Engineer: The target is a bacterial HicB family antitoxin from a type II toxin-antitoxin system.

Target sequence: MKYKGYEAIIEYDEEDRLFFGRVINIKDIIVFDGLSVDELEQSFQDVIDEYLADCQALNKTPEKPLSKSSSSINAG

Starting antibody Fv, numbered sequentially along each chain: VH: QVQLQESGPGLVAPSQSLSITCTVSGFPLTAHIINWVRQPPGKGLEWLGMILNYRAAFYNSALKSRLSISKDNSKSQVFLKMNSLHTDDTARYYCARQAFTFLDYWGQGTTVTVSS VL: DIVLTQSPASLSASVGETVTITCRASGNLNNHLAWYQQKQGKSPQLLVYYASNLLDGVPSRFSGSGSGTQYSLKINSLQPDDFGSYYCQHGTFDSITFGGGTKLEIK

Structure prediction before any mutation:
Amino acid sequence: MKYKGYEAIIEYDEEDRLFFGRVINIKDIIVFDGLSVDELEQSFQDVIDEYLADCQALNKTPEKPLSKSSSSINAG
Amino acid sequence: QVQLQESGPGLVAPSQSLSITCTVSGFPLTAHIINWVRQPPGKGLEWLGMILNYRAAFYNSALKSRLSISKDNSKSQVFLKMNSLHTDDTARYYCARQAFTFLDYWGQGTTVTVSS
Amino acid sequence: DIVLTQSPASLSASVGETVTITCRASGNLNNHLAWYQQKQGKSPQLLVYYASNLLDGVPSRFSGSGSGTQYSLKINSLQPDDFGSYYCQHGTFDSITFGGGTKLEIK
């Protein structure tokens, strides 16, 4: 799942019957949830938009995710 | 302007349930995690739990069996329920907005007294 | 579970003094540590995030430092408005933990 250059991995929680998402390849912690795929996609977009707004409000440079292809081969 | 405001019962009898409402404004509840924190008189801060954008919630493990956090995004409200109250549950109860892993805005808190 | 140990638990100081409050963790926090000020009868207020970043509007006499398992809040040149309680806090994707607090009192 991708939005504005950020990528997330998704898990389904059987016990609570919900999707849980986590943004990857950054140090900042960004998590989200949704009860359906459509709601999860909206949730992801919303948390990324608010992450960027929070960074601006706090005068913090937003982290840029590291490319998967860059991290898998060239990391020596 | 970001605001959070707690509304609770004030006085509750032991063994009963506590219900507190956090009403928020100035930010979208669908894009922010809300936390509940309490503070017994003269004591420190104790985290109770958090609720994500839609329904996922995480709880203080010591209290998890008695806690339920829910929300209604259309009303900009988050709800805390605690069952089987004891006098040790007397505290000021806060809701707070999370930014990253920190709590950047807090409500004024509401005092709940558990007494006969 | 991460445990945060604050020291001292209470501290008496005079206006104009410099004080340091410490927060020790049972494991690496990766700088996910914040400091809060709570004046008597008021809600906590965020002062420092990510261990050392001062929130806009917080006086520059406050500073946070540290890494790994040991963190500090320093207050230079204490003012009357600085007396109250101070808490460190750590957060993860699914939990938040507070230190036990430090009460800063006027001498």

Analyst: All structures and binding effects here are computed predictions, not measurements.

Engineer: The first round is heavy Y54→F + F100→G. Y54 touches target D33, E39 and S43, while F100 lies against target Y51, D54, C55, L58 and K60. What would you expect?

Analyst: Expect much weaker binding, so the starting design stays as the baseline. Heavy F54 keeps its backbone hydrogen bond to target D33, but G100 only grazes target I29, and light Y50 loses target D28 and K60. Removing the F100 ring probably costs most, though the changes come as a pair.

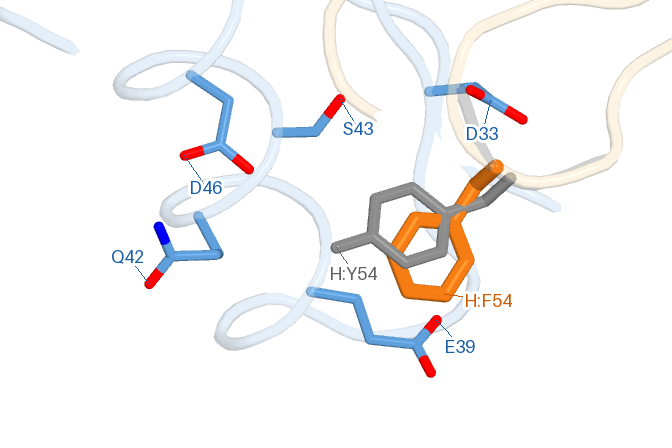
Heavy Y54→F, with the old side chain gray, the new one orange, and target residues including D33, E39 and S43 blue. Throughout, dashed lines are the polar contacts of just the one model drawn; the description keeps to bonds found in a majority of the models.

Engineer: Heavy L52, in CDR-H2, rests against target F20, V31, F32 and D33. Does L52→F leave binding unchanged?

Analyst: No, predicted binding goes down. The ring touches the same strand residues, heavy A56 reaches target F20, and heavy R97 gains a salt bridge to target D54. These contacts don't explain the loss, although the larger side chain may fit less comfortably.

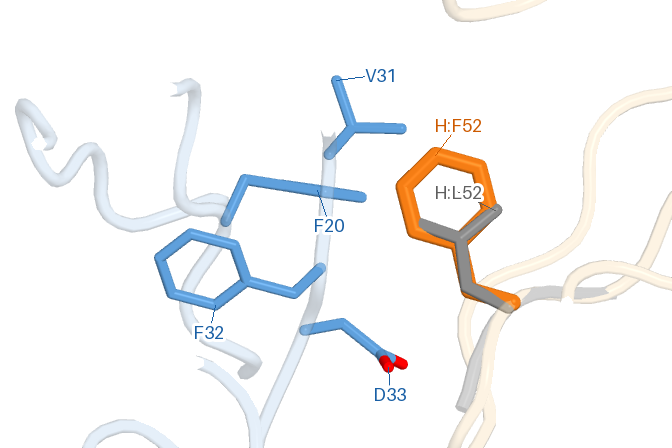
Heavy L52→F beside target F20, V31, F32 and D33.

Engineer: Light F93, in CDR-L3, touches target F20. Is F93→Y expected to keep, gain or lose binding?

Analyst: Likely to keep it, and the baseline stands. Tyrosine retains target F20 and adds V31, so the hydroxyl seems tolerated without offering an advantage.

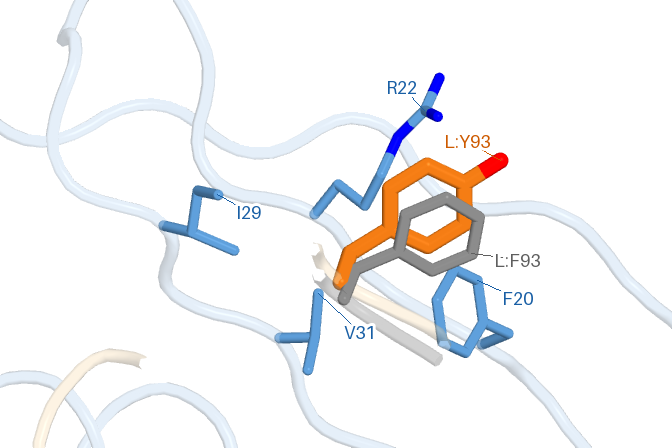
Light F93→Y beside target F20, R22, I29 and V31.

Engineer: Heavy H32, in CDR-H1, touches and hydrogen-bonds to E50 on a target helix. Does H32→N improve on the baseline?

Analyst: No, predicted binding is on a par, so histidine stays. Asparagine still touches target E50 but loses the hydrogen bond, suggesting that this bond contributes little.

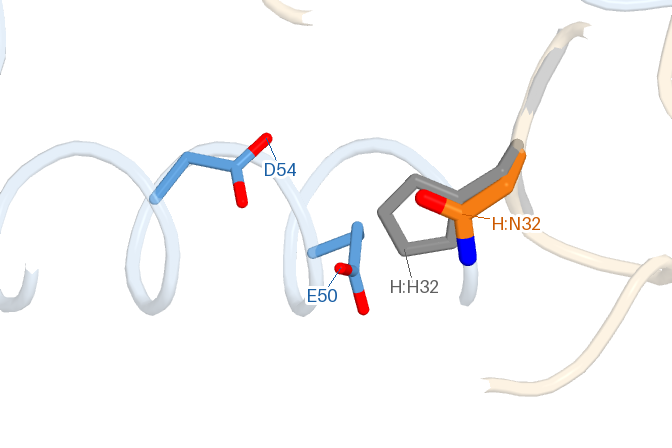
Heavy H32→N beside target E50 and D54.

Engineer: Light Y49, in the framework, touches target L58 and hydrogen-bonds to its backbone. Light D56, in CDR-L2, brushes target A57. What would you expect from Y49→R + D56→E?

Analyst: Expect weaker binding. R49 touches target L58 without the hydrogen bond, and E56 has no lasting contact. Heavy A31 and A56 also lose target D46 and L18 respectively, and heavy H32 loses its bond to target E50. The interface may shift as a whole, but neither change can be singled out.

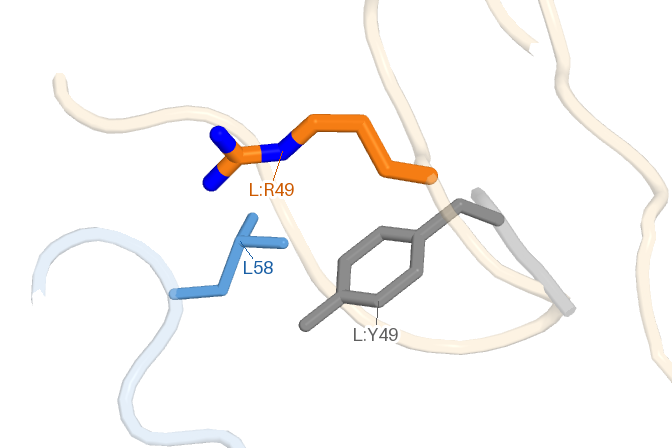
Light Y49→R beside target L58.

Engineer: Heavy A99, in CDR-H3, only just reaches target D54. Does A99→H leave binding unchanged?

Analyst: No, computed binding goes down, even though histidine presses against target D54 and hydrogen-bonds to it. The contacts don't account for that. Perhaps fitting a polar ring here and stripping away its water costs more than the bond returns.

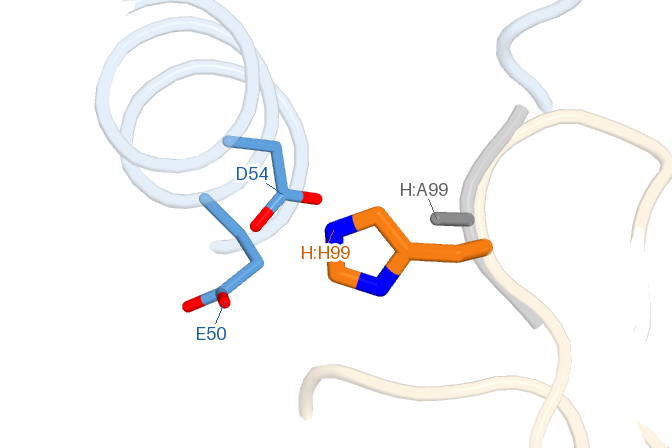
Heavy A99→H beside target E50 and D54.

Engineer: Heavy A56, in CDR-H2, touches target L18 and D33, bonding to D33 through its own backbone. Is A56→P expected to keep, gain or lose binding?

Analyst: Likely to lose a great deal. Proline touches only target D16, and heavy L52 loses target F20 and V31. Heavy R55 gains a salt bridge to target D13, while heavy H32 switches its bond from target E50 to D54. Proline has no backbone NH to donate, which probably breaks the link to target D33 and unseats the loop.

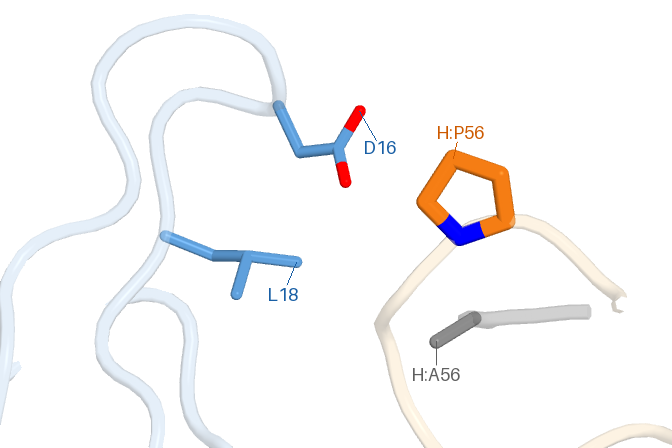
Heavy A56→P beside target D16 and L18, with the old binder overlaid on the new pose.

Engineer: Next is heavy A56→R + F100→Y. A56 sits by target L18 and D33, and F100 on the patch around target Y51, C55 and L58. Does this improve on the baseline?

Analyst: No, predicted binding declines sharply. R56 keeps alanine's contacts, adding target F20 and a salt bridge to target D13. Y100 leaves the helix for target D28 and I29, keeping K60 and hydrogen-bonding to D28. Losing that helix packing is a plausible cause, but the arginine could contribute too.

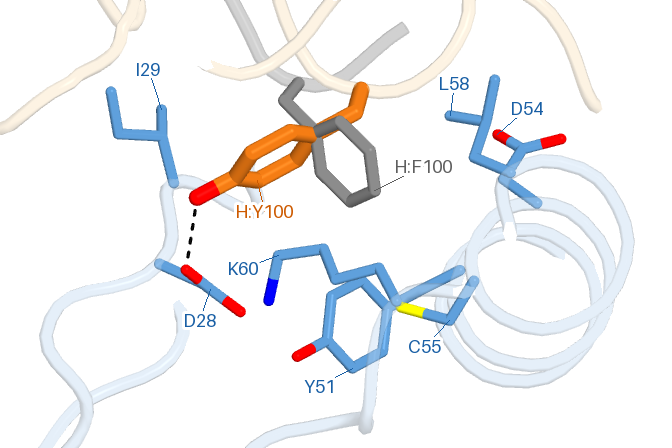
Heavy F100→Y among target residues including D28, I29, Y51, C55 and L58.

Engineer: Heavy L52 spans target F20, V31, F32 and D33. What would you expect from L52→V?

Analyst: Expect roughly unchanged binding, so leucine stays. Valine keeps only target F32 and D33, while light F93 picks up target R22. Compared with phenylalanine, this suggests the position tolerates a smaller aliphatic side chain better than a ring.

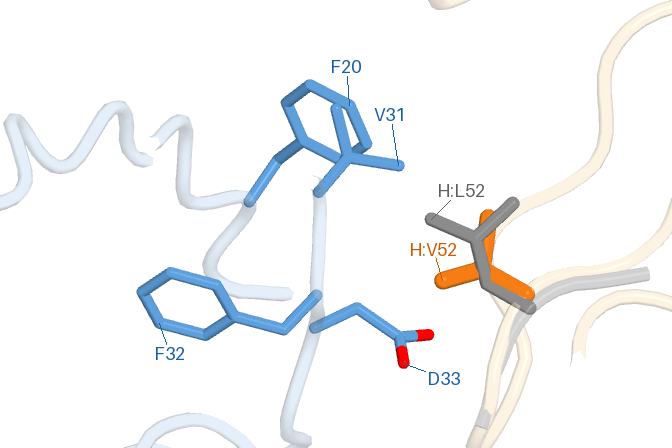
Heavy L52→V beside target F20, V31, F32 and D33.

Engineer: Heavy F58, in CDR-H2, leans on target F20. Does F58→E leave binding unchanged?

Analyst: No, modelled binding falls steeply. Glutamate finds no stable partner, and heavy L52 loses target D33, although light F93 gains target I29. The change probably both uncovers a hydrophobic spot and brings negative charge toward an already acidic surface.

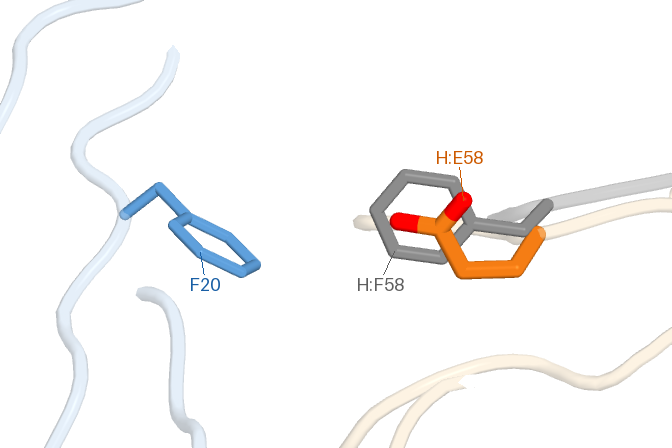
Heavy F58→E beside target F20.

Engineer: Heavy A31, in CDR-H1, meets the target helix at D46 and E50. Is A31→Y expected to keep, gain or lose binding?

Analyst: Likely to lose binding. Tyrosine touches the same residues, and heavy F102 gains target L58, so the contacts give no clear reason. A large ring may be awkward this close to the helix.

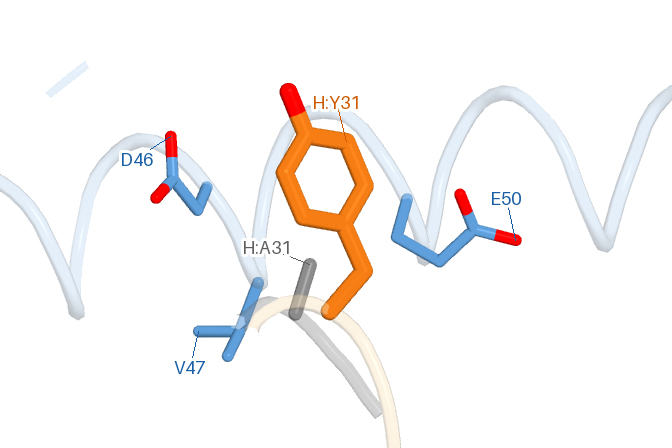
Heavy A31→Y beside target D46, V47 and E50.

Engineer: Heavy D104, in CDR-H3, has no consistent contact with the target. Does D104→L improve on the baseline?

Analyst: Yes, predicted binding improves, and this becomes the baseline. Leucine only brushes target L58, but heavy R97 gains a salt bridge to target D54. Removing the aspartate may free that arginine or ease repulsion from the acidic helix. The same bridge appears with heavy L52→F, so it doesn't guarantee a gain.

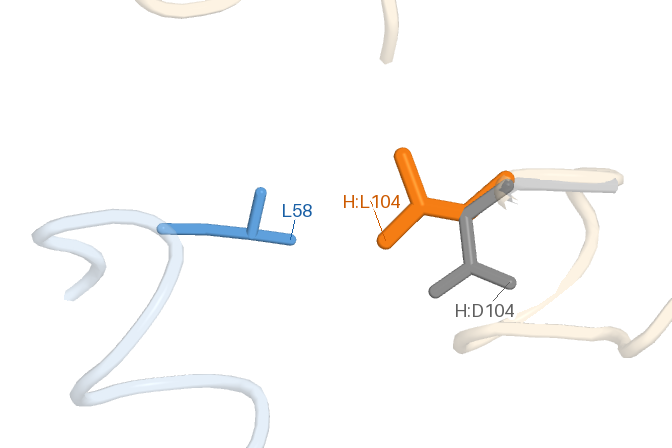
Heavy D104→L beside target L58.

Engineer: With heavy L104 carried forward, take heavy A31→W + F100→Y. A31 touches target D46 and E50, and F100 covers target Y51, D54, C55, L58 and K60. What would you expect?

Analyst: Expect far weaker binding. W31 keeps alanine's partners, but Y100 loses target D54 and L58, and heavy N53 loses its bond to target S43. Bulk at heavy 31 and a hydroxyl at heavy 100 could both hurt. That fits earlier rounds, though their shares are unknown.

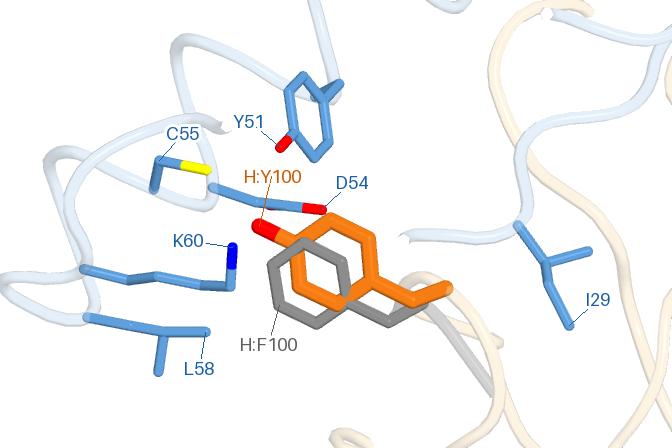
Heavy F100→Y beside target I29, Y51, D54, C55, L58 and K60.

Engineer: In CDR-L3, light T92 grazes target I29 and light F93 touches target F20. Does T92→Y + F93→M leave binding unchanged?

Analyst: Yes, predicted binding is about the same, and neither change is kept. Y92 settles against target I29, while M93 trades target F20 for R22, I29 and V31. The new packing may simply offset what is lost.

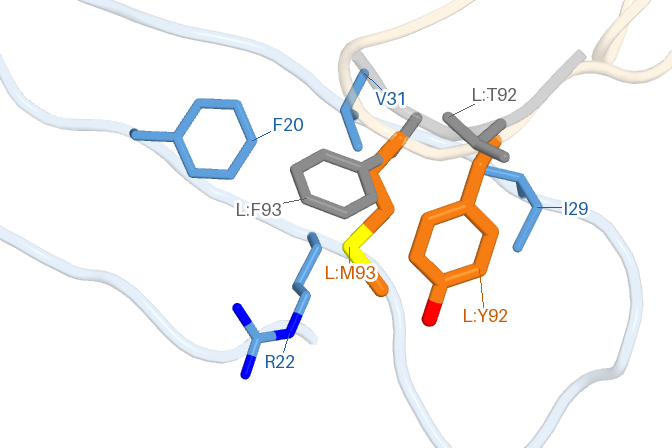
Light T92→Y + F93→M beside target F20, R22, I29 and V31.

Engineer: Heavy N53, in CDR-H2, hydrogen-bonds to target S43 and, through its backbone, to target D33. Is N53→P expected to keep, gain or lose binding?

Analyst: Likely to keep it, and asparagine stays. Proline loses both bonds and only skims target F32, D33, S43 and V47, so the contacts don't explain the tolerance. A stiffer loop might compensate here, unlike at heavy 56.

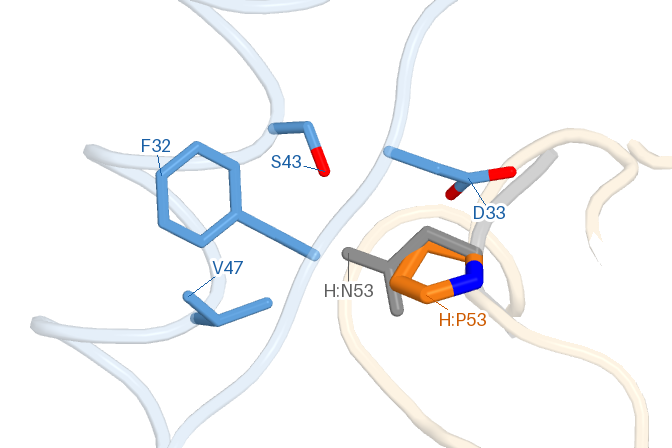
Heavy N53→P beside target F32, D33, S43 and V47.

Engineer: Heavy Y54 touches target D33, E39 and S43, with a backbone bond to D33. Heavy A99 hardly reaches target D54. Does Y54→Q + A99→V improve on the baseline?

Analyst: Yes, predicted binding improves, and both changes are kept. Q54 retains the backbone bond and contact with target D33 and E39, while V99 sits against target D54. Heavy P28, A31 and N53 gain target E50, V47 and F32 respectively. Valine may fill a gap that suits histidine poorly, and glutamine may let the loop settle closer, but neither is tested alone.

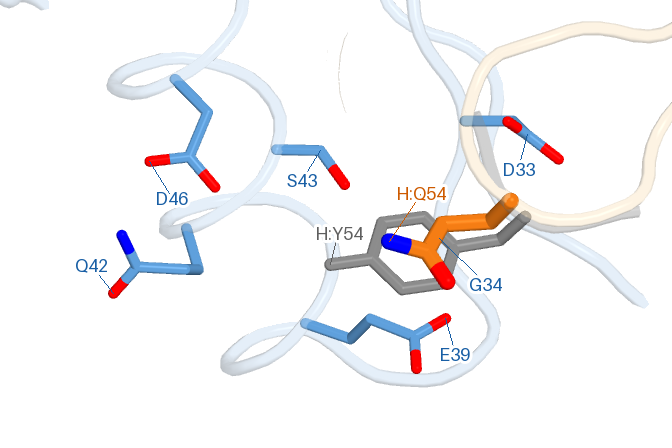
Heavy Y54→Q among target residues including D33, E39 and S43.

Engineer: Which design comes out best overall?

Analyst: The one carrying heavy Y54→Q + A99→V + D104→L, with the light chain unchanged. It is predicted to bind better than the start, and its interface is modelled with confidence.

Final sequence: VH: QVQLQESGPGLVAPSQSLSITCTVSGFPLTAHIINWVRQPPGKGLEWLGMILNQRAAFYNSALKSRLSISKDNSKSQVFLKMNSLHTDDTARYYCARQVFTFLLYWGQGTTVTVSS VL: DIVLTQSPASLSASVGETVTITCRASGNLNNHLAWYQQKQGKSPQLLVYYASNLLDGVPSRFSGSGSGTQYSLKINSLQPDDFGSYYCQHGTFDSITFGGGTKLEIK

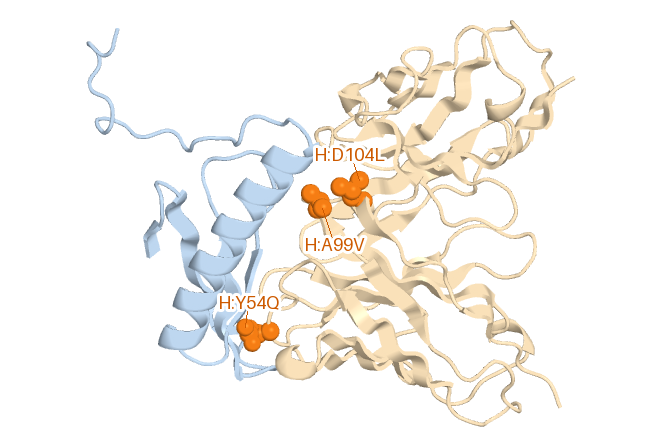
The final complex, with the target pale blue, the binder pale orange and the changed side chains as orange spheres.

Engineer: What does this target want from a binder?

Analyst: The predictions favor a grip led by the heavy chain. On the target's strands, the backbone of heavy 53 to 56 hydrogen-bonds to target D33. Around that anchor, they favor leucine or valine at heavy 52, alanine at heavy 56, and a ring at heavy 58 against target F20.

Along the target helix, they favor a small residue at heavy 31 and phenylalanine at heavy 100, although F100 is only ever changed alongside another residue. Leucine is preferred to aspartate at heavy 104, where it ends up against target L58, with heavy R97 paired to target D54. Glutamine at heavy 54 and valine at heavy 99 are favored as a pair. Heavy 32 and 53 and light 92 and 93 appear more forgiving.

The predictions argue against proline at heavy 56, glutamate at heavy 58, and aromatic rings at heavy 31, 52 or 99. Less directly, they discourage glycine or tyrosine at heavy 100 and disturbing light Y49 and D56 together. Side chains that fit without adding negative charge seem to matter more than extra hydrogen bonds.